# Mutating an antibody Fv against a Rothia XRE family transcriptional regulator

Target, possibly a single domain of the regulator: MAEVEIIRGLSRAGVAKRYGITAGTISHREKHGHPLPEPDIIIGDGKARSSVGWSPAKYPELDLWNQGVQKSGPKPKK

Starting Fv: VH: QVQLQESGPGLVKPSETLSVTCTVSGGSVSDSNYLWGWIRQPPGKGLEWIGSILSNGYAFYNPSLKSRVTISVDTSKNQFSLKLSSVTAADTAVYYCARARLLFDYGVPVAIPLGFGHWGQGTLVTVSS VL: DIQMTQSPSTLSASVGDSVTITCRASQSISSLLAWYQQKPGKAPKLLIYKASSLQSGVPSRFSGSGSGTEFTLTISSLQPDDFATYYCQQHFVFPSTFGQGTKLEIK

Here is the predicted structure of the unmutated complex.
């Protein structure tokens, strides 16, 4: 399976899009003790705006992160 | 010809903060084609990746050290630095700074480090008892 | 996290021999593996990146192969200068991780 292919991954904005939430929701969760899983890749195209990101190997952790806060925290926007 | 050189105190007391600075010459810490890393090696033991930083300040850390480690870049001095807080004897090691080239492909949003091709000479930091 | 396991831990060989060192990843790292040589008191030196690409200035008697989870470094026709410790490192994802090392000793 190509789930670990290096051409795929999510930026912070990509995580927000994957779960139908905003970047502000991610920041809110971080402040309330629910930070994103550790990033594992570099997102960038050779320009100065490289950032951290999440590979497909992190998607199960991201799913659990999102599931865990939906039941006990503020509801995310869709 | 890029050169990396570590500097800092060789002796640190337990519970204090270990600080090492890497000075880059013949190249620039602002160059977005490179990843800047810290690796340590306790005497007689193997290599341990501590963390790496991009030219824009985004950093990745070894999870075993994340609560105690900060890596930063100072573009005006052409340096990047390591701070490790609350040290113990287990933090006694040779500390290396290093540089890895990033591979970028058109249409691929993920950059791939290619291994650390340039290293400083290393500096021993001993945590006194 | 991806663990890298090297074998053997120590390898004895003679000048002129060919040797193979193995590195196994706990999960697929594609071909994003580097090999380093380290001599006592010195920084590691990059030999191979992307499993099989020879770093500039490294003799062609060094070669690497593998993909996925199993990788090898082969040193053909050993020279006295090749007796050192060798490390693999995955650069597929962070945290980047090193193997435990293989010490290549003169027999």
């Amino acid at each position: 399976m190509a789930e670990v292919e290096i051409i795929r991954g999510l930026s912070r904005a990509g995580v927000a899009k994957r779960y139908g939430i905003t970047a502000g929701t991610i920041s809110h969760r971080e402040k309330h003790g629910h930070p994103l899983p550790e990033p594992d890749i570099i997102i960038g195209d050779g320009k100065a705006r490289s950032s951290v990101g999440w590979s497909p190997a992190k998607y199960p952790e991201l799913d659990l992160w999102n599931q865990g806060v939906q039941k006990s925290g503020p509801k995310p926007k869709k | 010809q890029v050169q990396l050189q570590e500097s800092g105190p060789g002796l640190v007391k337990p519970s204090e903060t270990l600080s090492v600075t890497c000075t880059v010459s013949g190249g620039s810490v602002s160059d977005s084609n490179y990843l800047w890393g810290w690796i340590r090696q306790p005497p007689g033991k193997g290599l341990e990746w501590i963390g790496s930083i991009l030219s824009n300040g985004y950093a990745f850390y070894n999870p075993s050290l994340k609560s105690r480690v900060t890596i930063s870049v100072d573009t005006s001095k052409n340096q990047f630095s390591l701070k490790l807080s609350s040290v113990t004897a287990a933090d006694t090691a040779v500390y290396y700074c290093a540089r890895a080239r990033l591979l970028f492909d058109y249409g691929v949003p993920v950059a791939i480090p290619l291994g650390f091709g340039h290293w400083g000479q290393g500096t021993l930091v001993t945590v006194s008892s | 996290d991806i663990q890298m396991t090297q074998s053997p831990s120590t390898l004895s060989a003679s000048v002129g021999d060919s040797v193979t060192i193995t590195c196994r990843a706990s999960q697929s790292i594609s071909s994003l593996l580097a090999w380093y040589q380290q001599k006592p008191g010195k920084a590691p030196k990059l030999l191979i990146y992307k499993a099989s690409s020879l770093q500039s200035g490294v003799p062609s008697r060094f070669s690497g192969s593998g993909s996925g989870t199993e990788f090898t470094l082969t040193i053909s026709s050993l020279q006295p200068d090749d007796f050192a410790t060798y490390y693999c490192q995955q650069h597929f994802v962070f945290p980047s991780t090193f193997g435990q090392g293989t010490k290549l000793e003169i027999k």

The site centres on the target's strand D40–I43, the loop G44–S50 and the next strand, S51–V52. Binder residues carry H: (heavy) or L: (light) and are numbered sequentially along each chain; unprefixed residues are the target's. All structures and binding outcomes here come from computation, with nothing measured.

At the start, L:F94, H:A111 and H:P109 form backbone-to-backbone hydrogen bonds with D40, I42 and G44 respectively. Hydrophobic side chains gather around I41 and I42, and H:K66 forms a salt bridge with E38. Each variant is compared with the baseline, the best design up to that point.

## 1. H:F104S

H:F104, in CDR-H3, lies against G44, D45 and G46. Introduced into the binder, serine leaves predicted affinity conserved.

It only grazes G46, while H:F60 loses I41 and H:K66 stops packing against E38. The ring's cover of this loop seems dispensable.

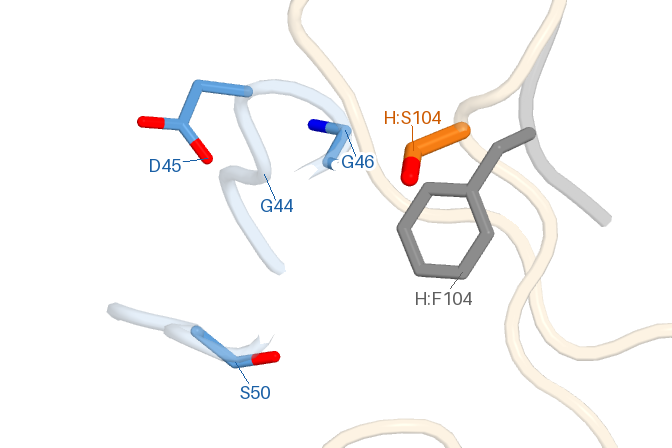
H:F104S beside G44, D45, G46 and S50, with the old side chain gray, the new one orange and target residues blue. In every panel, a dashed line is a polar contact in that particular model; the text follows the consensus of the predictions, so the two can differ.

## 2. H:F60Y

H:F60, in CDR-H2, rests on P39, I41, I42 and V52. H:F60Y is predicted to be binding-neutral.

Tyrosine keeps these contacts and adds a hydrogen bond to the I41 backbone. That bond may only repay the cost of taking the hydroxyl out of water.

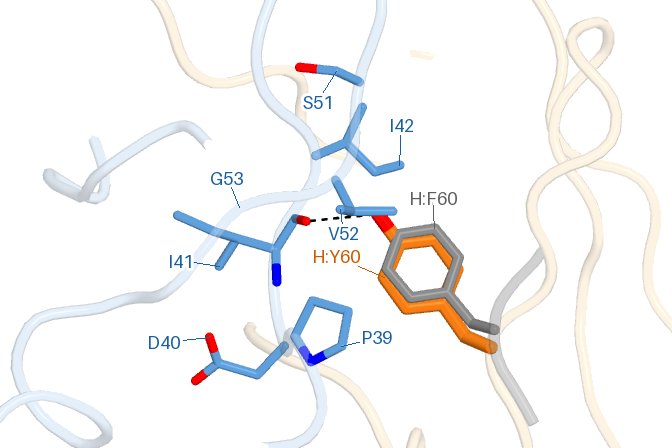
H:F60Y with P39–I42 and S51–G53.

## 3. H:L54Y

H:L54, also in CDR-H2, contacts I42. The H:L54Y variant's predicted affinity sinks far below the baseline.

The complex cannot be modelled reliably, so its contacts are unknown. A long, rigid ring may not fit where leucine does.

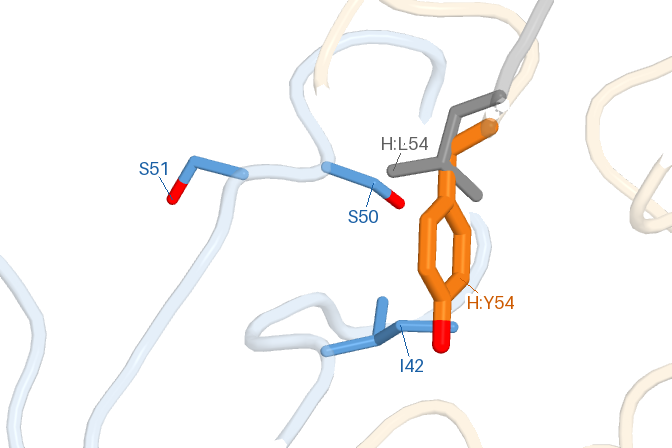
H:L54Y laid onto the baseline's pose, with I42, S50 and S51.

## 4. H:F104I

Isoleucine replaces the H:F104 ring that covers G44–G46. The mutation gives a computed affinity that is conserved.

Contact with D45 and G46 survives, but G44 is released. Aromatic, aliphatic and small polar residues all fare alike here, suggesting that this side chain contributes little.

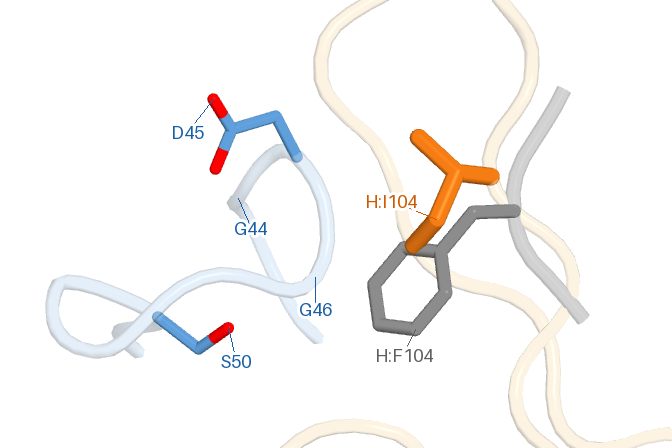
H:F104I with G44, D45, G46 and S50.

## 5. L:F92R

L:F92, in CDR-L3, brushes I41. L:F92R is binding-neutral in the prediction.

Arginine reaches I41 just as faintly and finds no partner for its charge, so little appears to be gained or given up.

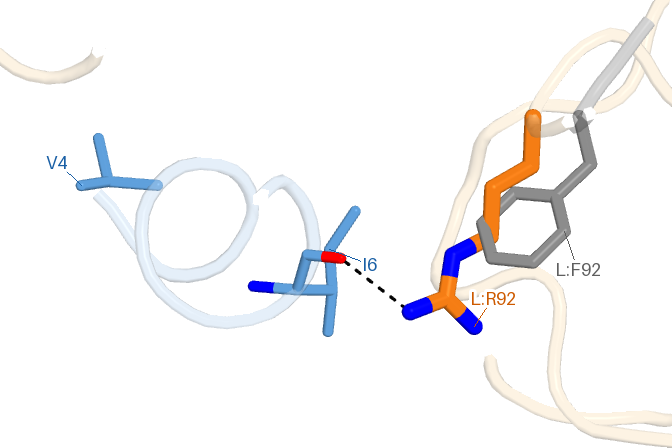
L:F92R with V4 and I6.

## 6. H:S32I

H:S32, in CDR-H1, sits just within reach of G46 and K47. This variant's modelled affinity rises above the baseline, and H:S32I is carried forward.

Isoleucine settles firmly against both residues. Its larger, nonpolar side chain probably covers loop surface that serine leaves exposed; even lysine offers a hydrocarbon stem for such packing.

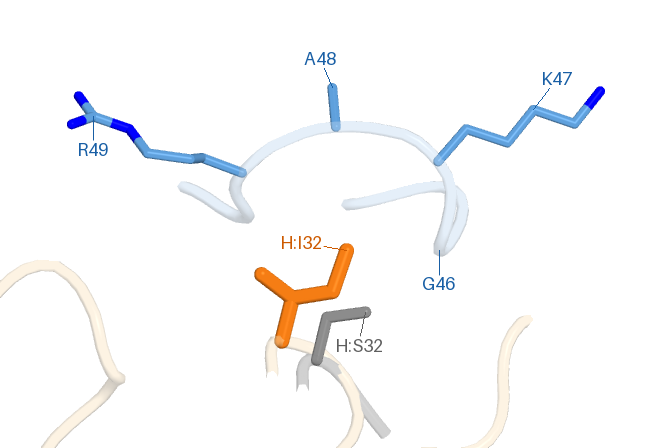
H:S32I with the G46–R49 loop.

## 7. L:F92W

In the current baseline, L:F92 leans on I7. Tryptophan in its place gives a predicted affinity that is improved, and L:F92W joins the baseline.

The indole spans I7, I41 and S55. Elsewhere, H:I32 gains R49 and L:V93 gains I41, while H:K66's packing on E38 and the L:S30 hydrogen bond to E5 drop out. A broad ring likely bridges the two target isoleucines better than phenylalanine or arginine can.

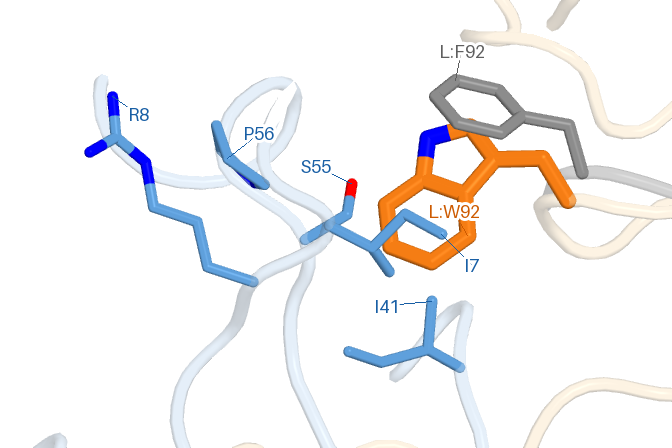
L:F92W with I7, R8, I41, S55 and P56.

## 8. H:L54I

H:L54, which contacts I42, is exchanged for its isomer. H:L54I is a predicted gain for binding and is kept.

Isoleucine holds I42 and adds S50 and S51. Next door, H:S55 now packs against R49 and hydrogen-bonds to the S50 backbone, and H:N56 packs against S50. The H:V110–R8 and L:L32–I7 contacts are lost. Branching closer to the backbone may let CDR-H2 sit more snugly on the target loop.

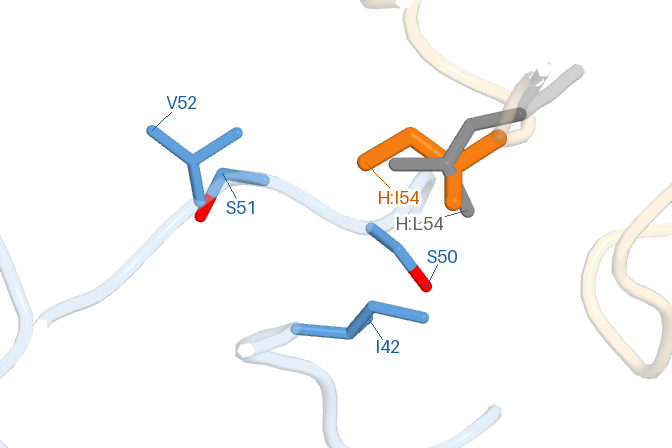
H:L54I with I42, S50, S51 and V52.

## 9. H:Y106T

H:Y106, in CDR-H3, has no lasting contact with the target. The H:Y106T variant's affinity is expected to stay level with the baseline.

Threonine makes none either, consistent with a position outside the interface.

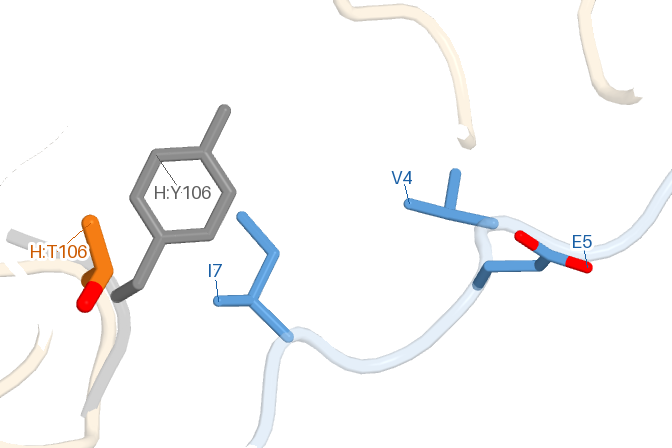
H:Y106T with V4, E5 and I7.

## 10. H:I54H

H:I54 nestles against I42, S50 and S51. Histidine here gives a computed affinity that is severely compromised.

It only skims I42 and S50, and H:I32 loses K47, A48 and R49. The flat, polar ring seems a poor match for this spot, and the disturbance extends to CDR-H1.

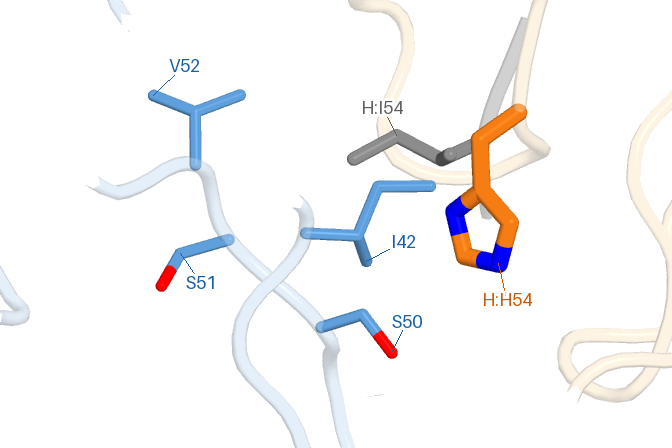
H:I54H with I42, S50, S51 and V52.

## 11. L:S28I

L:S28, in CDR-L1, lightly touches E5. L:S28I is modelled as binding-neutral.

Isoleucine makes no persistent contact. The L:S30–E5 hydrogen bond, which is back in this baseline, disappears, and H:V110 regains R8. Unlike at H:32, the added bulk apparently finds no surface to cover.

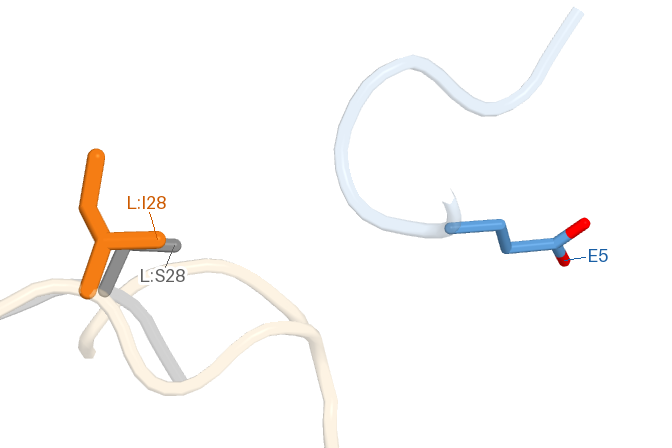
L:S28I with E5.

## 12. L:F94Y

L:F94, in CDR-L3, packs against D40 and I42 and shares a backbone hydrogen bond with D40. With tyrosine, predicted affinity stays level with the baseline.

All these interactions remain, and H:P109 picks up I43. The ring and backbone presumably do the work, with no evident role for the hydroxyl.

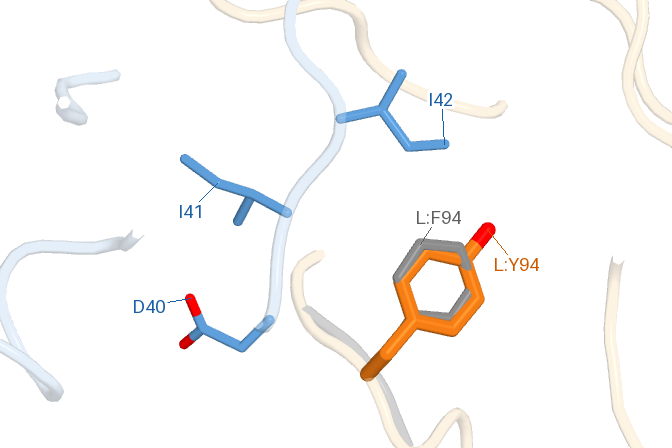
L:F94Y with D40, I41 and I42.

## 13. H:Y106R

Arginine replaces H:Y106, which stands clear of the target. Modelled affinity is conserved.

The longer, charged side chain also finds no stable partner, although H:P109 gains I43. As with threonine, the position seems too remote to matter.

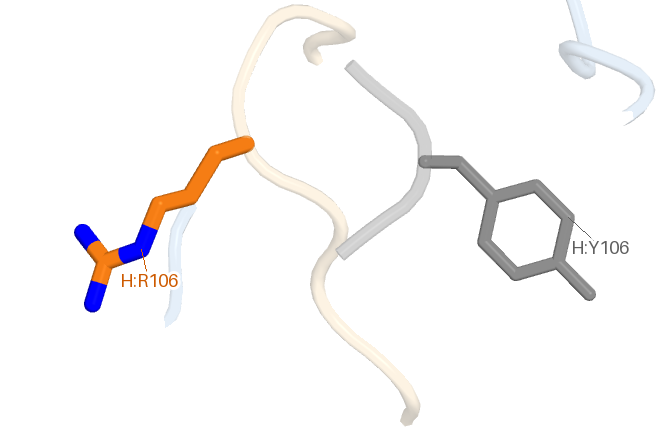
H:Y106R, with the old binder laid onto the new pose and no target residue near enough to draw.

## 14. H:I54R

Arginine takes the place of H:I54 against I42, S50 and S51. H:I54R is a large predicted loss for binding.

It retains I42 and hydrogen-bonds to S50, but no longer packs against either serine. H:I32 loses A48 and R49, and H:S55 loses R49. A long, charged side chain probably unseats the target loop, which the new bond cannot offset.

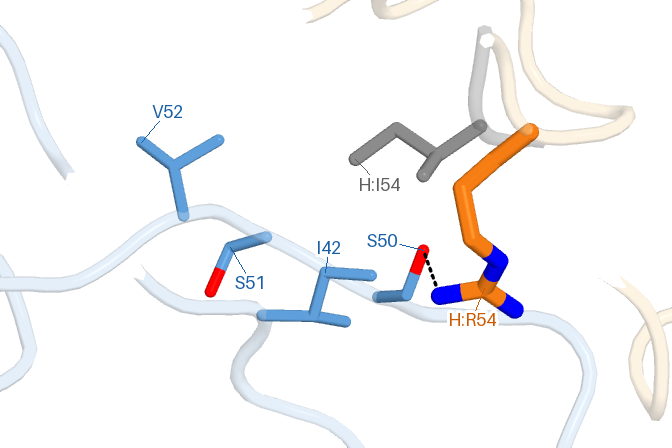
H:I54R with I42, S50, S51 and V52.

## 15. H:L35D

H:L35, in CDR-H1, makes glancing contact with I42. The H:L35D variant's computed affinity remains level with the baseline.

Aspartate packs against I42. The H:V110–R8 and L:L32–I7 contacts return, while the L:S30–E5 bond and L:V93–D40 packing go. These shifts may cancel, but they do not explain why a charge is tolerated beside I42.

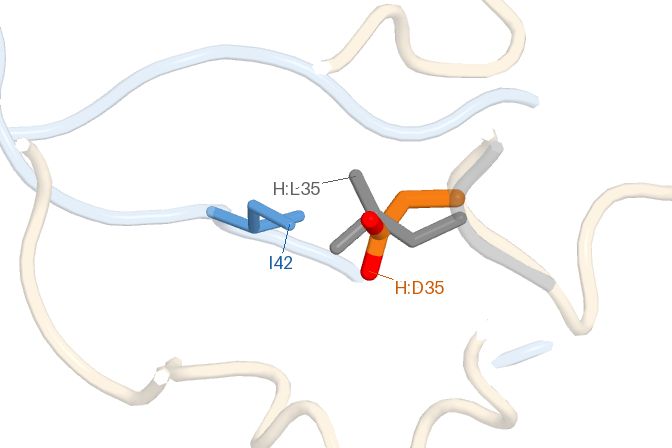
H:L35D with I42.

## 16. H:N56S

H:N56, in CDR-H2, packs against S50 and hydrogen-bonds to its backbone. Serine gives a predicted affinity that is conserved.

The hydrogen bond survives without the packing, suggesting that a small polar residue is enough.

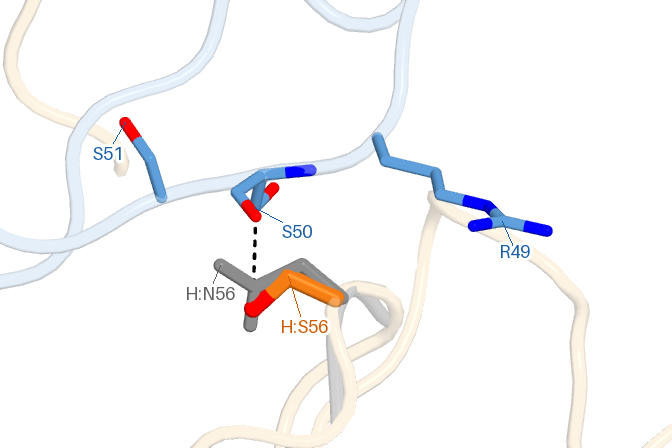
H:N56S with R49, S50 and S51.

## The final design

The best design is variant 8, which combines H:S32I, L:F92W and H:L54I. It is predicted to bind far better than the starting Fv, and its interface is modelled with confidence.

Final Fv: VH: QVQLQESGPGLVKPSETLSVTCTVSGGSVSDINYLWGWIRQPPGKGLEWIGSIISNGYAFYNPSLKSRVTISVDTSKNQFSLKLSSVTAADTAVYYCARARLLFDYGVPVAIPLGFGHWGQGTLVTVSS VL: DIQMTQSPSTLSASVGDSVTITCRASQSISSLLAWYQQKPGKAPKLLIYKASSLQSGVPSRFSGSGSGTEFTLTISSLQPDDFATYYCQQHWVFPSTFGQGTKLEIK

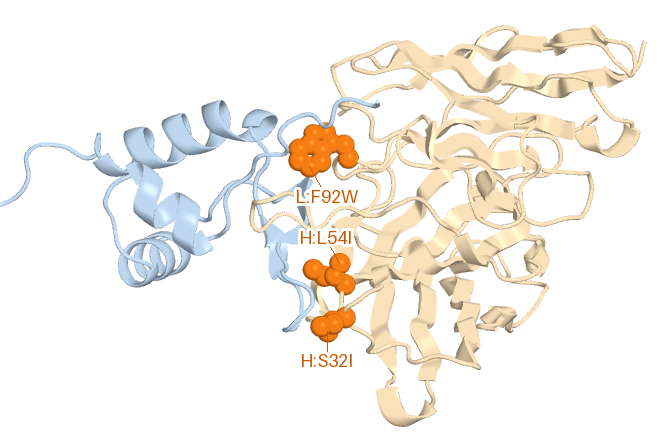
The final complex, with the target pale blue, the binder pale orange and side chains that differ from the start as orange spheres.

## What this target wants from a binder

The predictions favor keeping the backbone pairing of L:F94, H:A111 and H:P109 with D40, I42 and G44, and building nonpolar packing around it. H:54 is the most sensitive position tested. It prefers a compact aliphatic side chain against I42, S50 and S51, with isoleucine ahead of leucine; tyrosine, histidine and arginine are the residues to avoid.

H:32 benefits from isoleucine against G46–R49, and L:92 from a broad aromatic ring across I7, I41 and S55. Phenylalanine and tyrosine serve equally at H:60 and L:94, as do asparagine and serine for the H:56 bond to S50.

The substitutions tried at H:35, H:104, H:106 and L:28 make little predicted difference. A new hydrogen bond is not enough in itself, as H:F60Y and H:I54R show. The modelled gains all come with closer nonpolar packing on surface already within the binder's reach.